Researcher: The chaperone NapD presents a strand edge whose backbone needs hydrogen-bond partners, flanked by nonpolar side chains and scattered charges. How can a minibinder cover the greasy parts without leaving polar groups buried and unpaired?

The target sequence is: MSDKGHHHSGKTDGGNPRMSICSLVVYSKPEKVPAVSKQISAMEGVEINADSGDGRLVVSIDHPDRSHCSKMIMDMSAMKGVINTSLIYEYYE

The 85-residue starting binder is: GKISIRPVIKEDHAVLYLDIITKSGREYRFKAETYFSEDEPMSEEEKKEYIEILKEGLREVAEENPDGTPKELMLRFMEMAMKLQ

Folding the sequences together gives this model.
């Protein structure tokens, strides 16, 4: 147990991957960062991993539901003080 | 190798599609999505500037890491995004 931060999952599980982890950058006006940080820190499964000091927070979301990251991005983008939220990920098509 | 970055701008967000083709013909595909807030609206000029800066940053990471695996590229993309001007 310790399969974090990569795309592979247990081959024998009967459903979703054990954990769904995504990383994003939340950009806020500098004066709004304290309030935004407080709101983000209160969200379940969410950690702030880095703070640029000039309005950018690196945020990770660790949750068993694979669609959870999309929902959280929308919630973070709607927070007062947030200018934008960016997500980068690999996909297969 | 080839690097292609194609921005698509929509009403409330932008998506940049990255296609990377190595010399061996392997294709890696990434998306960079940026959602703009209604509460703190950016001007159209500011949005365009941000998207160009993001596009240039993604290109630099890919160019500097032509043999990078998807995991290595993802780390470098996130490092770049954290420092974005």
């Amino acid at each position: 147990m310790s399969d974090k931060g990569h795309h592979h999952s247990g081959k024998t599980d009967g459903g979703n991957p054990r954990m769904s982890i995504c990383s994003l950058v939340v950009y806020s006006k500098p004066e709004k960062v304290p309030a935004v940080s407080k709101q983000i820190s209160a969200m379940e499964g969410v950690e702030i991993n880095a703070d640029s000091g000039d309005g950018r927070l690196v945020v990770s979301i660790d949750h068993p539901d694979r669609s959870h990251c999309s929902k959280m991005i929308m919630d973070m983008s709607a927070m007062k003080g947030v200018i934008n939220t960016s997500l980068i990920y690999e996909y297969y098509e | 190798g080839k690097i292609s970055i194609r921005p698509v701008i929509k009403e409330d967000h932008a998506v940049l599609y990255l296609d990377i083709i190595t010399k061996s013909g392997r294709e890696y595909r990434f998306k960079a999505e940026t959602y703009f807030s209604e509460d703190e609206p950016m001007s159209e000029e500011e949005k365009k500037e941000y998207i160009e800066i993001l596009k240039e940053g993604l290109r630099e990471v890919a160019e500097e890491n032509p043999d990078g695996t998807p995991k290595e590229l993802m780390l470098r993309f996130m490092e770049m995004a954290m420092k974005l001007q």

Modeller: All structures here are computed, and every verdict on binding is a prediction from a modelled interface, with nothing measured. Initially, the binder's third strand and the following loop pair with the backbone of target I83, T85, L87, Y89 and Y91, while its second helix covers the sheet around target I88. Each step mutates the best design so far, called the reference, and is compared with it.

Researcher: The first step is A32S, in the third strand, where the alanine only grazes target L87 and I88. What happens?

Modeller: It is computed to be favorable and joins the reference. Serine grazes the same residues, so the contacts do not explain the gain.

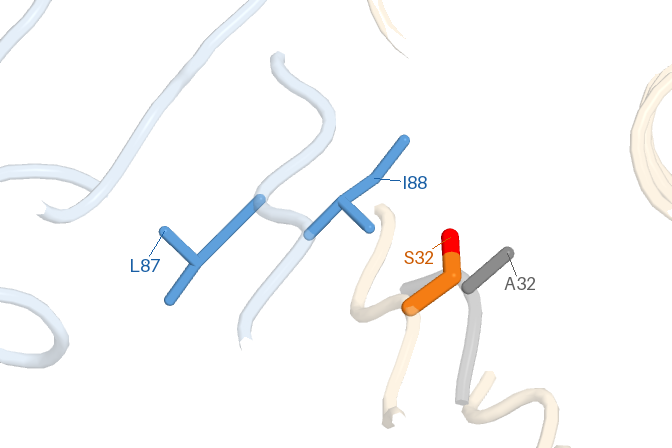
Close-up of A32S, with the old side chain gray, the new one orange, and target L87 and I88 blue. Throughout, dashed lines are the polar contacts of just the one model drawn; the description keeps to bonds found in a majority of the models.

Researcher: What about S32R+E40A+M42E? Besides that serine, it replaces loop residues: E40 forms a salt bridge with target K29 and lies against G81, V82 and I83, while M42 touches target I83.

Modeller: The combination is computed to be strongly unfavorable and is dropped. The binder sits differently, with R32 hydrogen-bonding to target Y89 and both loop positions disengaged. Losing the loop's hold may contribute, but no mutation can be singled out.

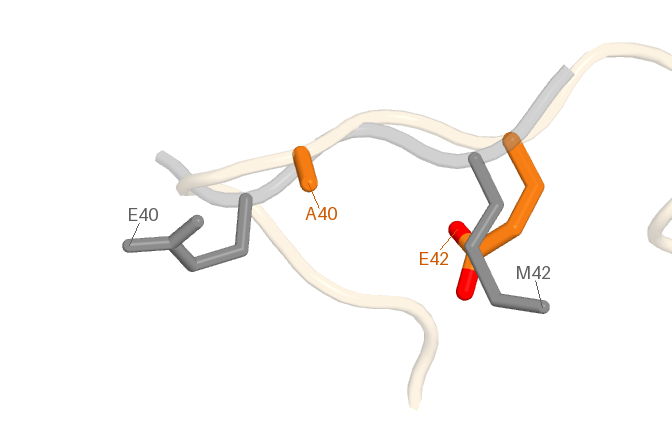
Close-up of E40A+M42E, with the old binder laid onto the new pose.

Researcher: In the binder's second helix, F77 rests on target I88. How does F77M fare?

Modeller: It is computed to be unfavorable, so phenylalanine stays. Methionine still reaches I88, but a flexible chain probably covers it less effectively than a broad, rigid ring.

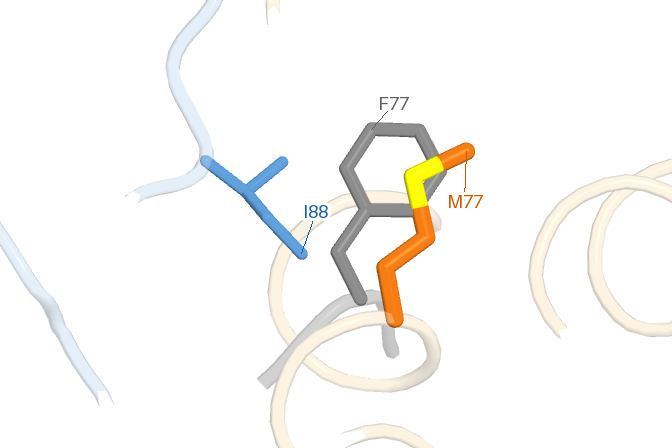
Close-up of F77M beside target I88.

Researcher: And Y50L, in the first helix, where the tyrosine leans on target N84?

Modeller: That step is computed to be highly unfavorable. Leucine has no lasting target contact, and binder E40 leaves target I83, although the second helix gains contacts with target E90 and R56. Tyrosine's reach seems to matter, and it is retained.

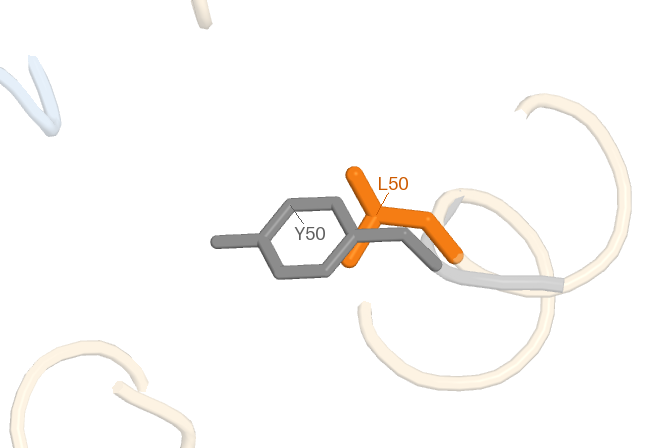
Close-up of Y50L, with the old binder superimposed on the new pose.

Researcher: Binder E33, in the third strand, pairs with the backbone of target L87, touches L87 and Y89, and hydrogen-bonds to Y89. What does E33F do?

Modeller: It is computed to be strongly unfavorable and is discarded. The pose shifts: F33 makes backbone bonds with target L87 and I88 but lacks the bond to Y89, and binder R29 pairs with target Y92 instead of Y91. Glutamate may help hold the strands in register.

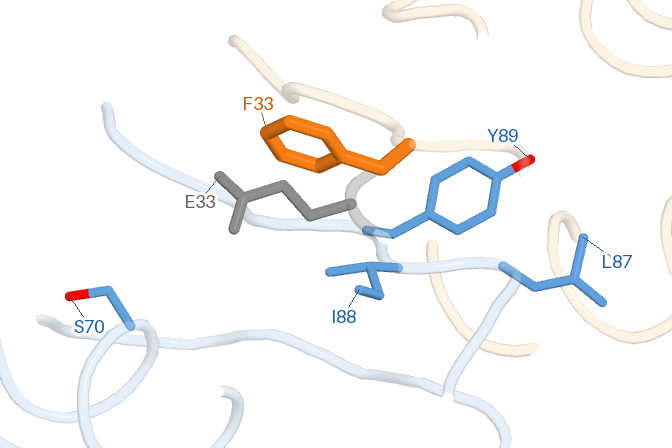
Close-up of E33F with target S70, L87, I88 and Y89.

Researcher: Just past that strand, loop residue S37 bonds to the backbone of target V82 and pairs with I83. What comes of S37N?

Modeller: This mutation is computed to be favorable and is carried forward. Asparagine keeps those bonds, adds others to the backbone of target S77 and M79, and lies against S77 and A78. Its longer amide side chain probably satisfies exposed backbone groups where the target helix ends. Elsewhere, binder Y50 gains target Y27, while binder E40 loses some packing.

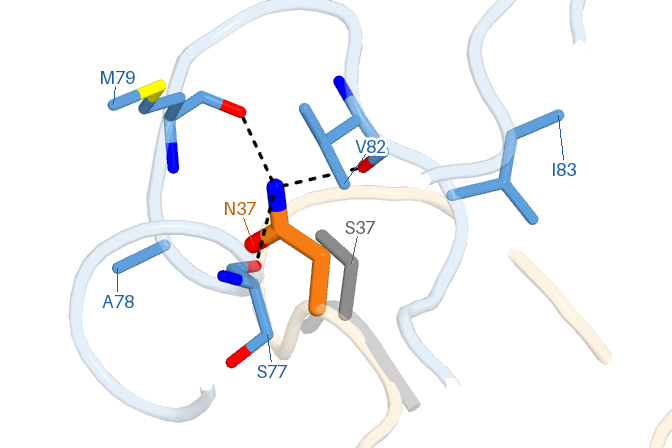
Close-up of S37N with target S77, A78, M79, V82 and I83.

Researcher: What about T69S, at a loop position with no lasting target contact?

Modeller: It is computed to be neutral, leaving the reference as it is. Serine also stays clear of the target, which may explain this, though binder Y50 loses its contact with target Y27.

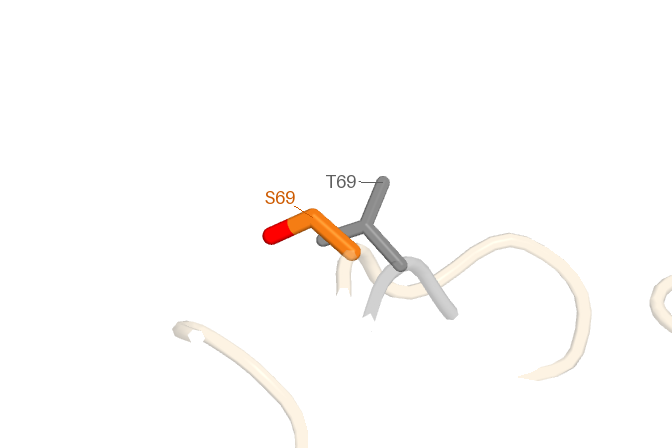
Close-up of T69S in the binder.

Researcher: Next is R29Q+K31Y+M78V. Strand residues R29 and K31 pair with target Y91 and Y89, respectively, and lie against those tyrosines. Helix residue M78 touches target S23, L24 and I88.

Modeller: Together they are computed to be very unfavorable, and none is kept. The pairing survives and Y31 adds a hydrogen bond to target Y89, but V78 trades methionine's contacts for target V58. Short, branched valine may underfill that space and suit the helix poorly, although its effect is not isolated.

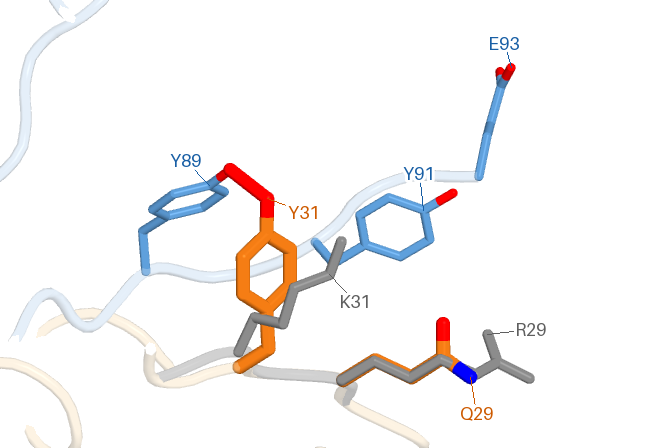
Close-up of R29Q+K31Y with target Y89, Y91 and E93.

Researcher: In the binder's second strand, Y17 just brushes target Y91. How does Y17K compare?

Modeller: The change is computed to be neutral and is not adopted. Lysine brushes Y91 too, suggesting that little depends on this peripheral contact.

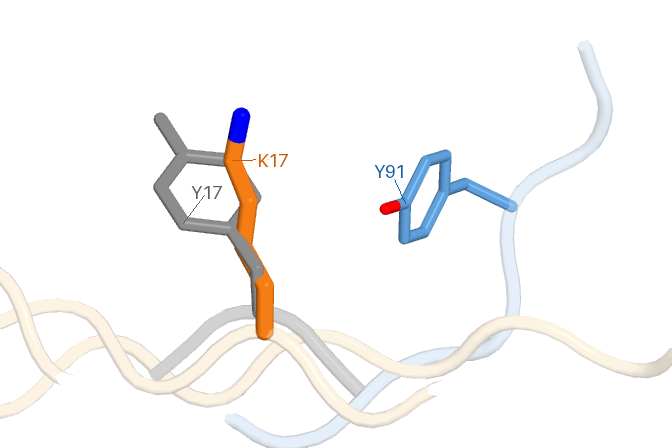
Close-up of Y17K near target Y91.

Researcher: Consider K31A+P70S+M78Y. K31 pairs with target Y89 and touches Y89 and Y91. In the second helix, P70 rests against target E90, and M78 against target S23, L24 and I88.

Modeller: This set is computed to be favorable and becomes the reference. A31 preserves the pairing and packing, and S70 hydrogen-bonds to target E90. Y78 retains methionine's partners, adds target V25, and bonds to the backbone of S23 and I88. Nearby packing grows, although binder Y50 loses a hydrogen bond to target N84. Tyrosine plausibly suits a nonpolar patch bordered by backbone groups, but the credit belongs to the whole set.

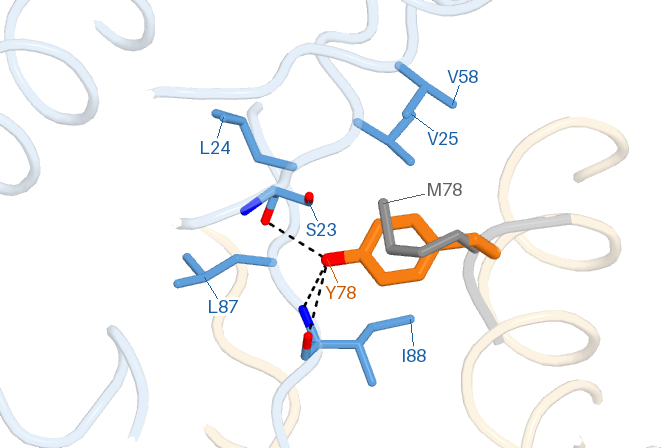
Close-up of M78Y with target S23, L24, V25, V58, L87 and I88.

Researcher: And R6K, in the first strand, where arginine has no persistent contact with the target?

Modeller: It is computed to make little difference, so arginine remains. Lysine preserves the charge and is equally uninvolved, probably leaving the interface undisturbed.

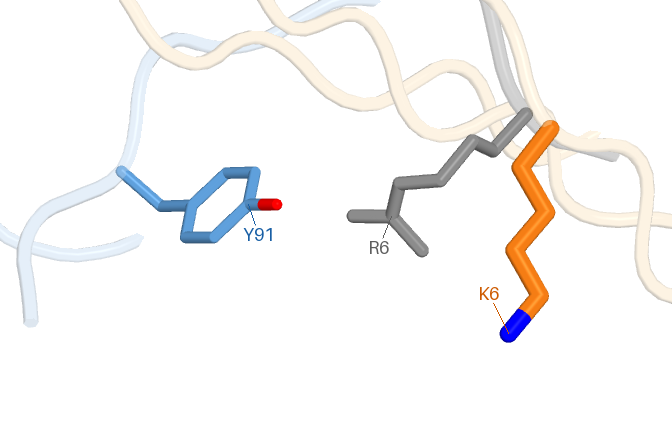
Close-up of R6K with target Y91.

Researcher: Binder R29 pairs with the backbone of target Y91 and now touches both Y91 and E93. What follows from R29P?

Modeller: That is computed to be strongly unfavorable and is rejected. Position 29 disengages, and binder A31 also loses its pairing with target Y89. Proline lacks a backbone NH and restricts the chain's shape, so it likely frays this end of the paired strands.

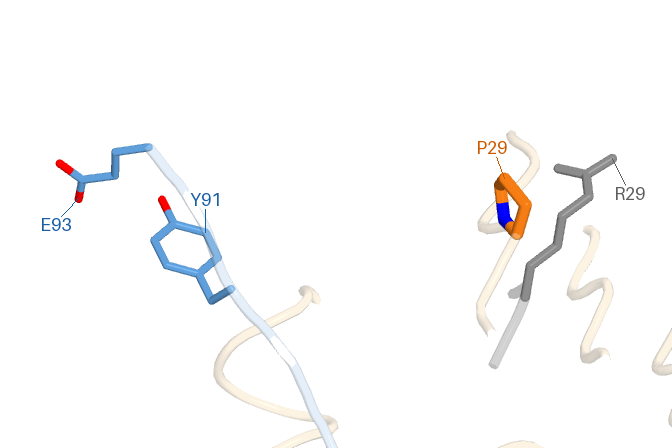
Close-up of R29P with target Y91 and E93.

Researcher: How about S32F+D39E+M74Y? S32 grazes target L87 and I88, loop residue D39 currently has no stable partner, and helix residue M74 lies on target I88 and Y89.

Modeller: The step is computed to be unfavorable, and the reference stands. F32 meets target S86 and I88, and E39 skims target A78. Binder Y74 keeps I88, but both it and binder F30 lose target Y89. The added rings might crowd each other around I88, though their individual effects are unresolved.

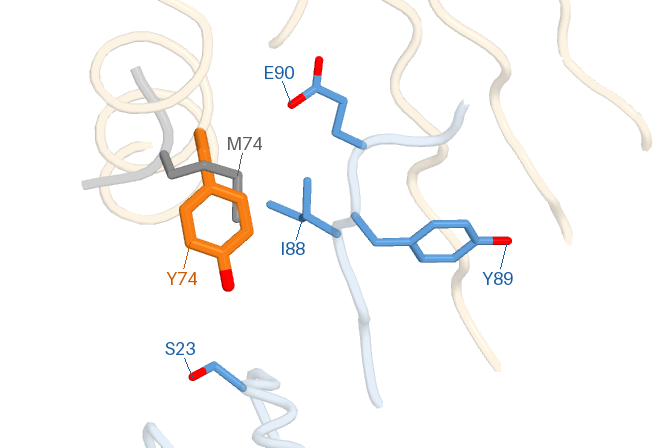
Close-up of M74Y with target S23, I88, Y89 and E90.

Researcher: F30Q+E33A+F36D falls entirely in the third strand. F30 touches target Y89 and E90, E33 bonds to target L87 and Y89, and F36 rests on target N84. What is predicted?

Modeller: It is computed to be highly unfavorable and is set aside. The binder cannot be placed reliably, so new contacts cannot be described. Removing aromatic packing along with glutamate's hydrogen bond may undermine the interface, the binder's fold, or both.

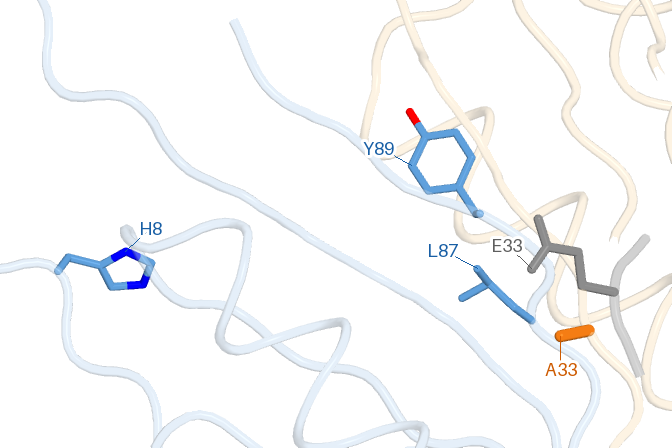
Close-up of E33A with target H8, L87 and Y89.

Researcher: What does R29T do, replacing the arginine that pairs with target Y91 and touches E93?

Modeller: It is computed to be neutral, and the reference keeps arginine. Threonine loses E93 but maintains the pairing and adds a bond to the backbone of Y91. Taken with proline, this suggests that the position depends more on its backbone than on a positive charge.

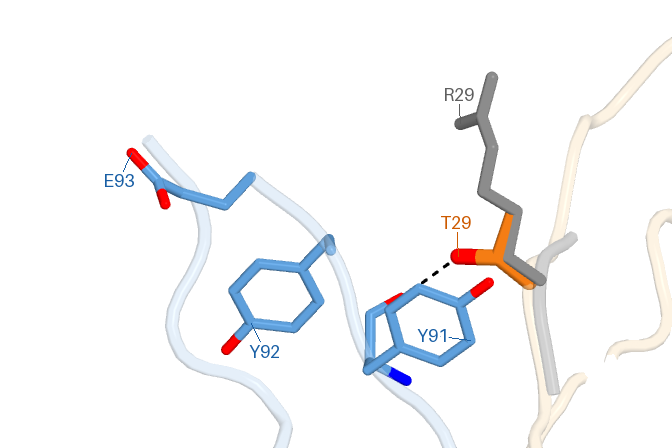
Close-up of R29T with target Y91, Y92 and E93.

Researcher: And F36L, where the binder's ring sits against target N84?

Modeller: The mutation is computed to be very unfavorable, so F36 stays. Leucine only skims target S77, I83 and N84, and binder F30, Y35 and Y50 each lose some packing, despite new hydrogen bonds elsewhere. The ring may help seat the whole strand.

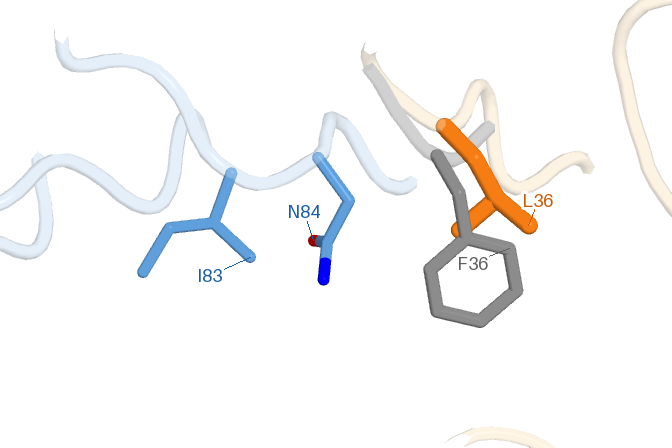
Close-up of F36L with target I83 and N84.

Researcher: How does F77L fare, at the helix position where phenylalanine covers target I88?

Modeller: It is computed to be strongly unfavorable and is not retained. Leucine still touches I88, while binder M82 gains target V25 and binder Y35 loses target L87. Since methionine also falls short, the ring's size and shape probably matter beyond simple hydrophobicity.

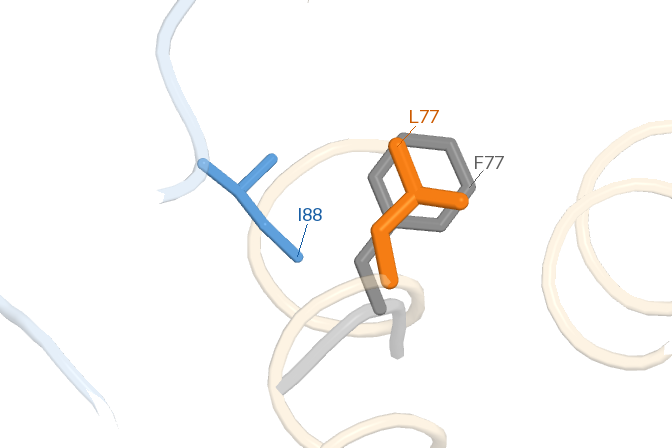
Close-up of F77L beside target I88.

Researcher: In the binder's tail, L84 hydrogen-bonds through its backbone to target R56. What about L84Y?

Modeller: That change is computed to be unfavorable, so leucine remains. Tyrosine makes the same backbone bond, and the contacts offer no explanation for the decline.

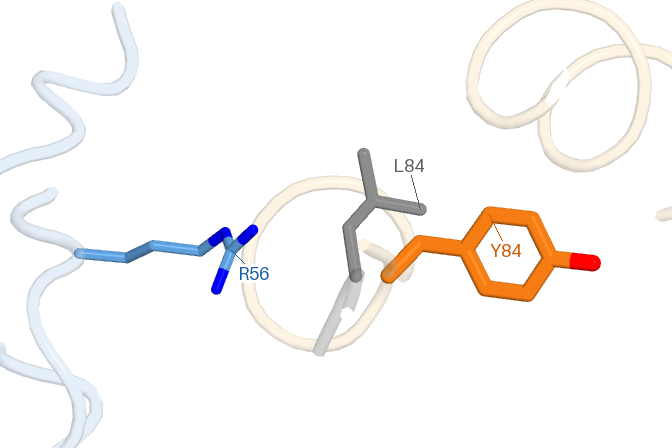
Close-up of L84Y with target R56.

Researcher: In the second helix, binder A81 lightly touches target V25, R56 and I88. What happens with A81L?

Modeller: It is computed to be neutral and is not taken up. Leucine settles against target V25, S86 and I88, and its backbone bonds to R56. However, binder Y35 loses target L87, and binder M82 exchanges target L57 for V25, so gains and losses may cancel.

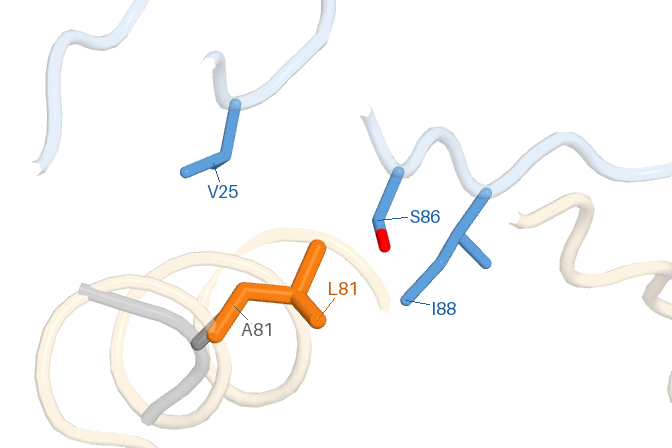
Close-up of A81L with target V25, S86 and I88.

Researcher: Which design comes out best overall?

Modeller: The one carrying K31A+A32S+S37N+P70S+M78Y, whose predicted binding is far better than the start's, with a confidently modelled interface.

Its sequence is: GKISIRPVIKEDHAVLYLDIITKSGREYRFASETYFNEDEPMSEEEKKEYIEILKEGLREVAEENPDGTSKELMLRFYEMAMKLQ

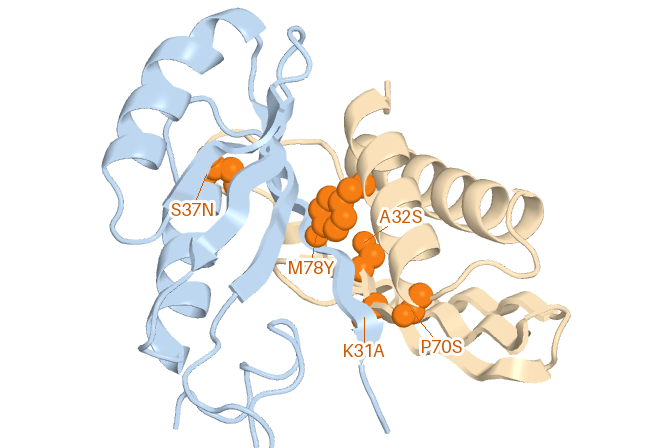
The whole final complex, with the target pale blue, the binder pale orange, and side chains that differ from the start as orange spheres.

Researcher: So what does this target want from a binder?

Modeller: The predictions favor an unbroken backbone pairing from target I83 to Y91, through binder positions 29, 31, 33, 35 and 37. Arginine or threonine serves at 29, and alanine suffices at 31. Glutamate at 33 supplies a hydrogen bond to target Y89, and asparagine at 37 reaches the backbone at the target helix's end.

Around that pairing, they favor aromatic binder residues: F36 and Y50 by target N84, and F77 on target I88. Binder Y78 against the sheet and S70 by target E90 are supported only as a set with A31. The case for retaining binder F30, E40 and M42 also rests on combined mutations, and the benefit of S32 remains unexplained.

They argue against proline in the pairing strand, phenylalanine at 33, tyrosine at 84, and leucine in place of the rings at 36, 50 or 77. Extra bulk, as at 81, can add contacts without improving predicted binding.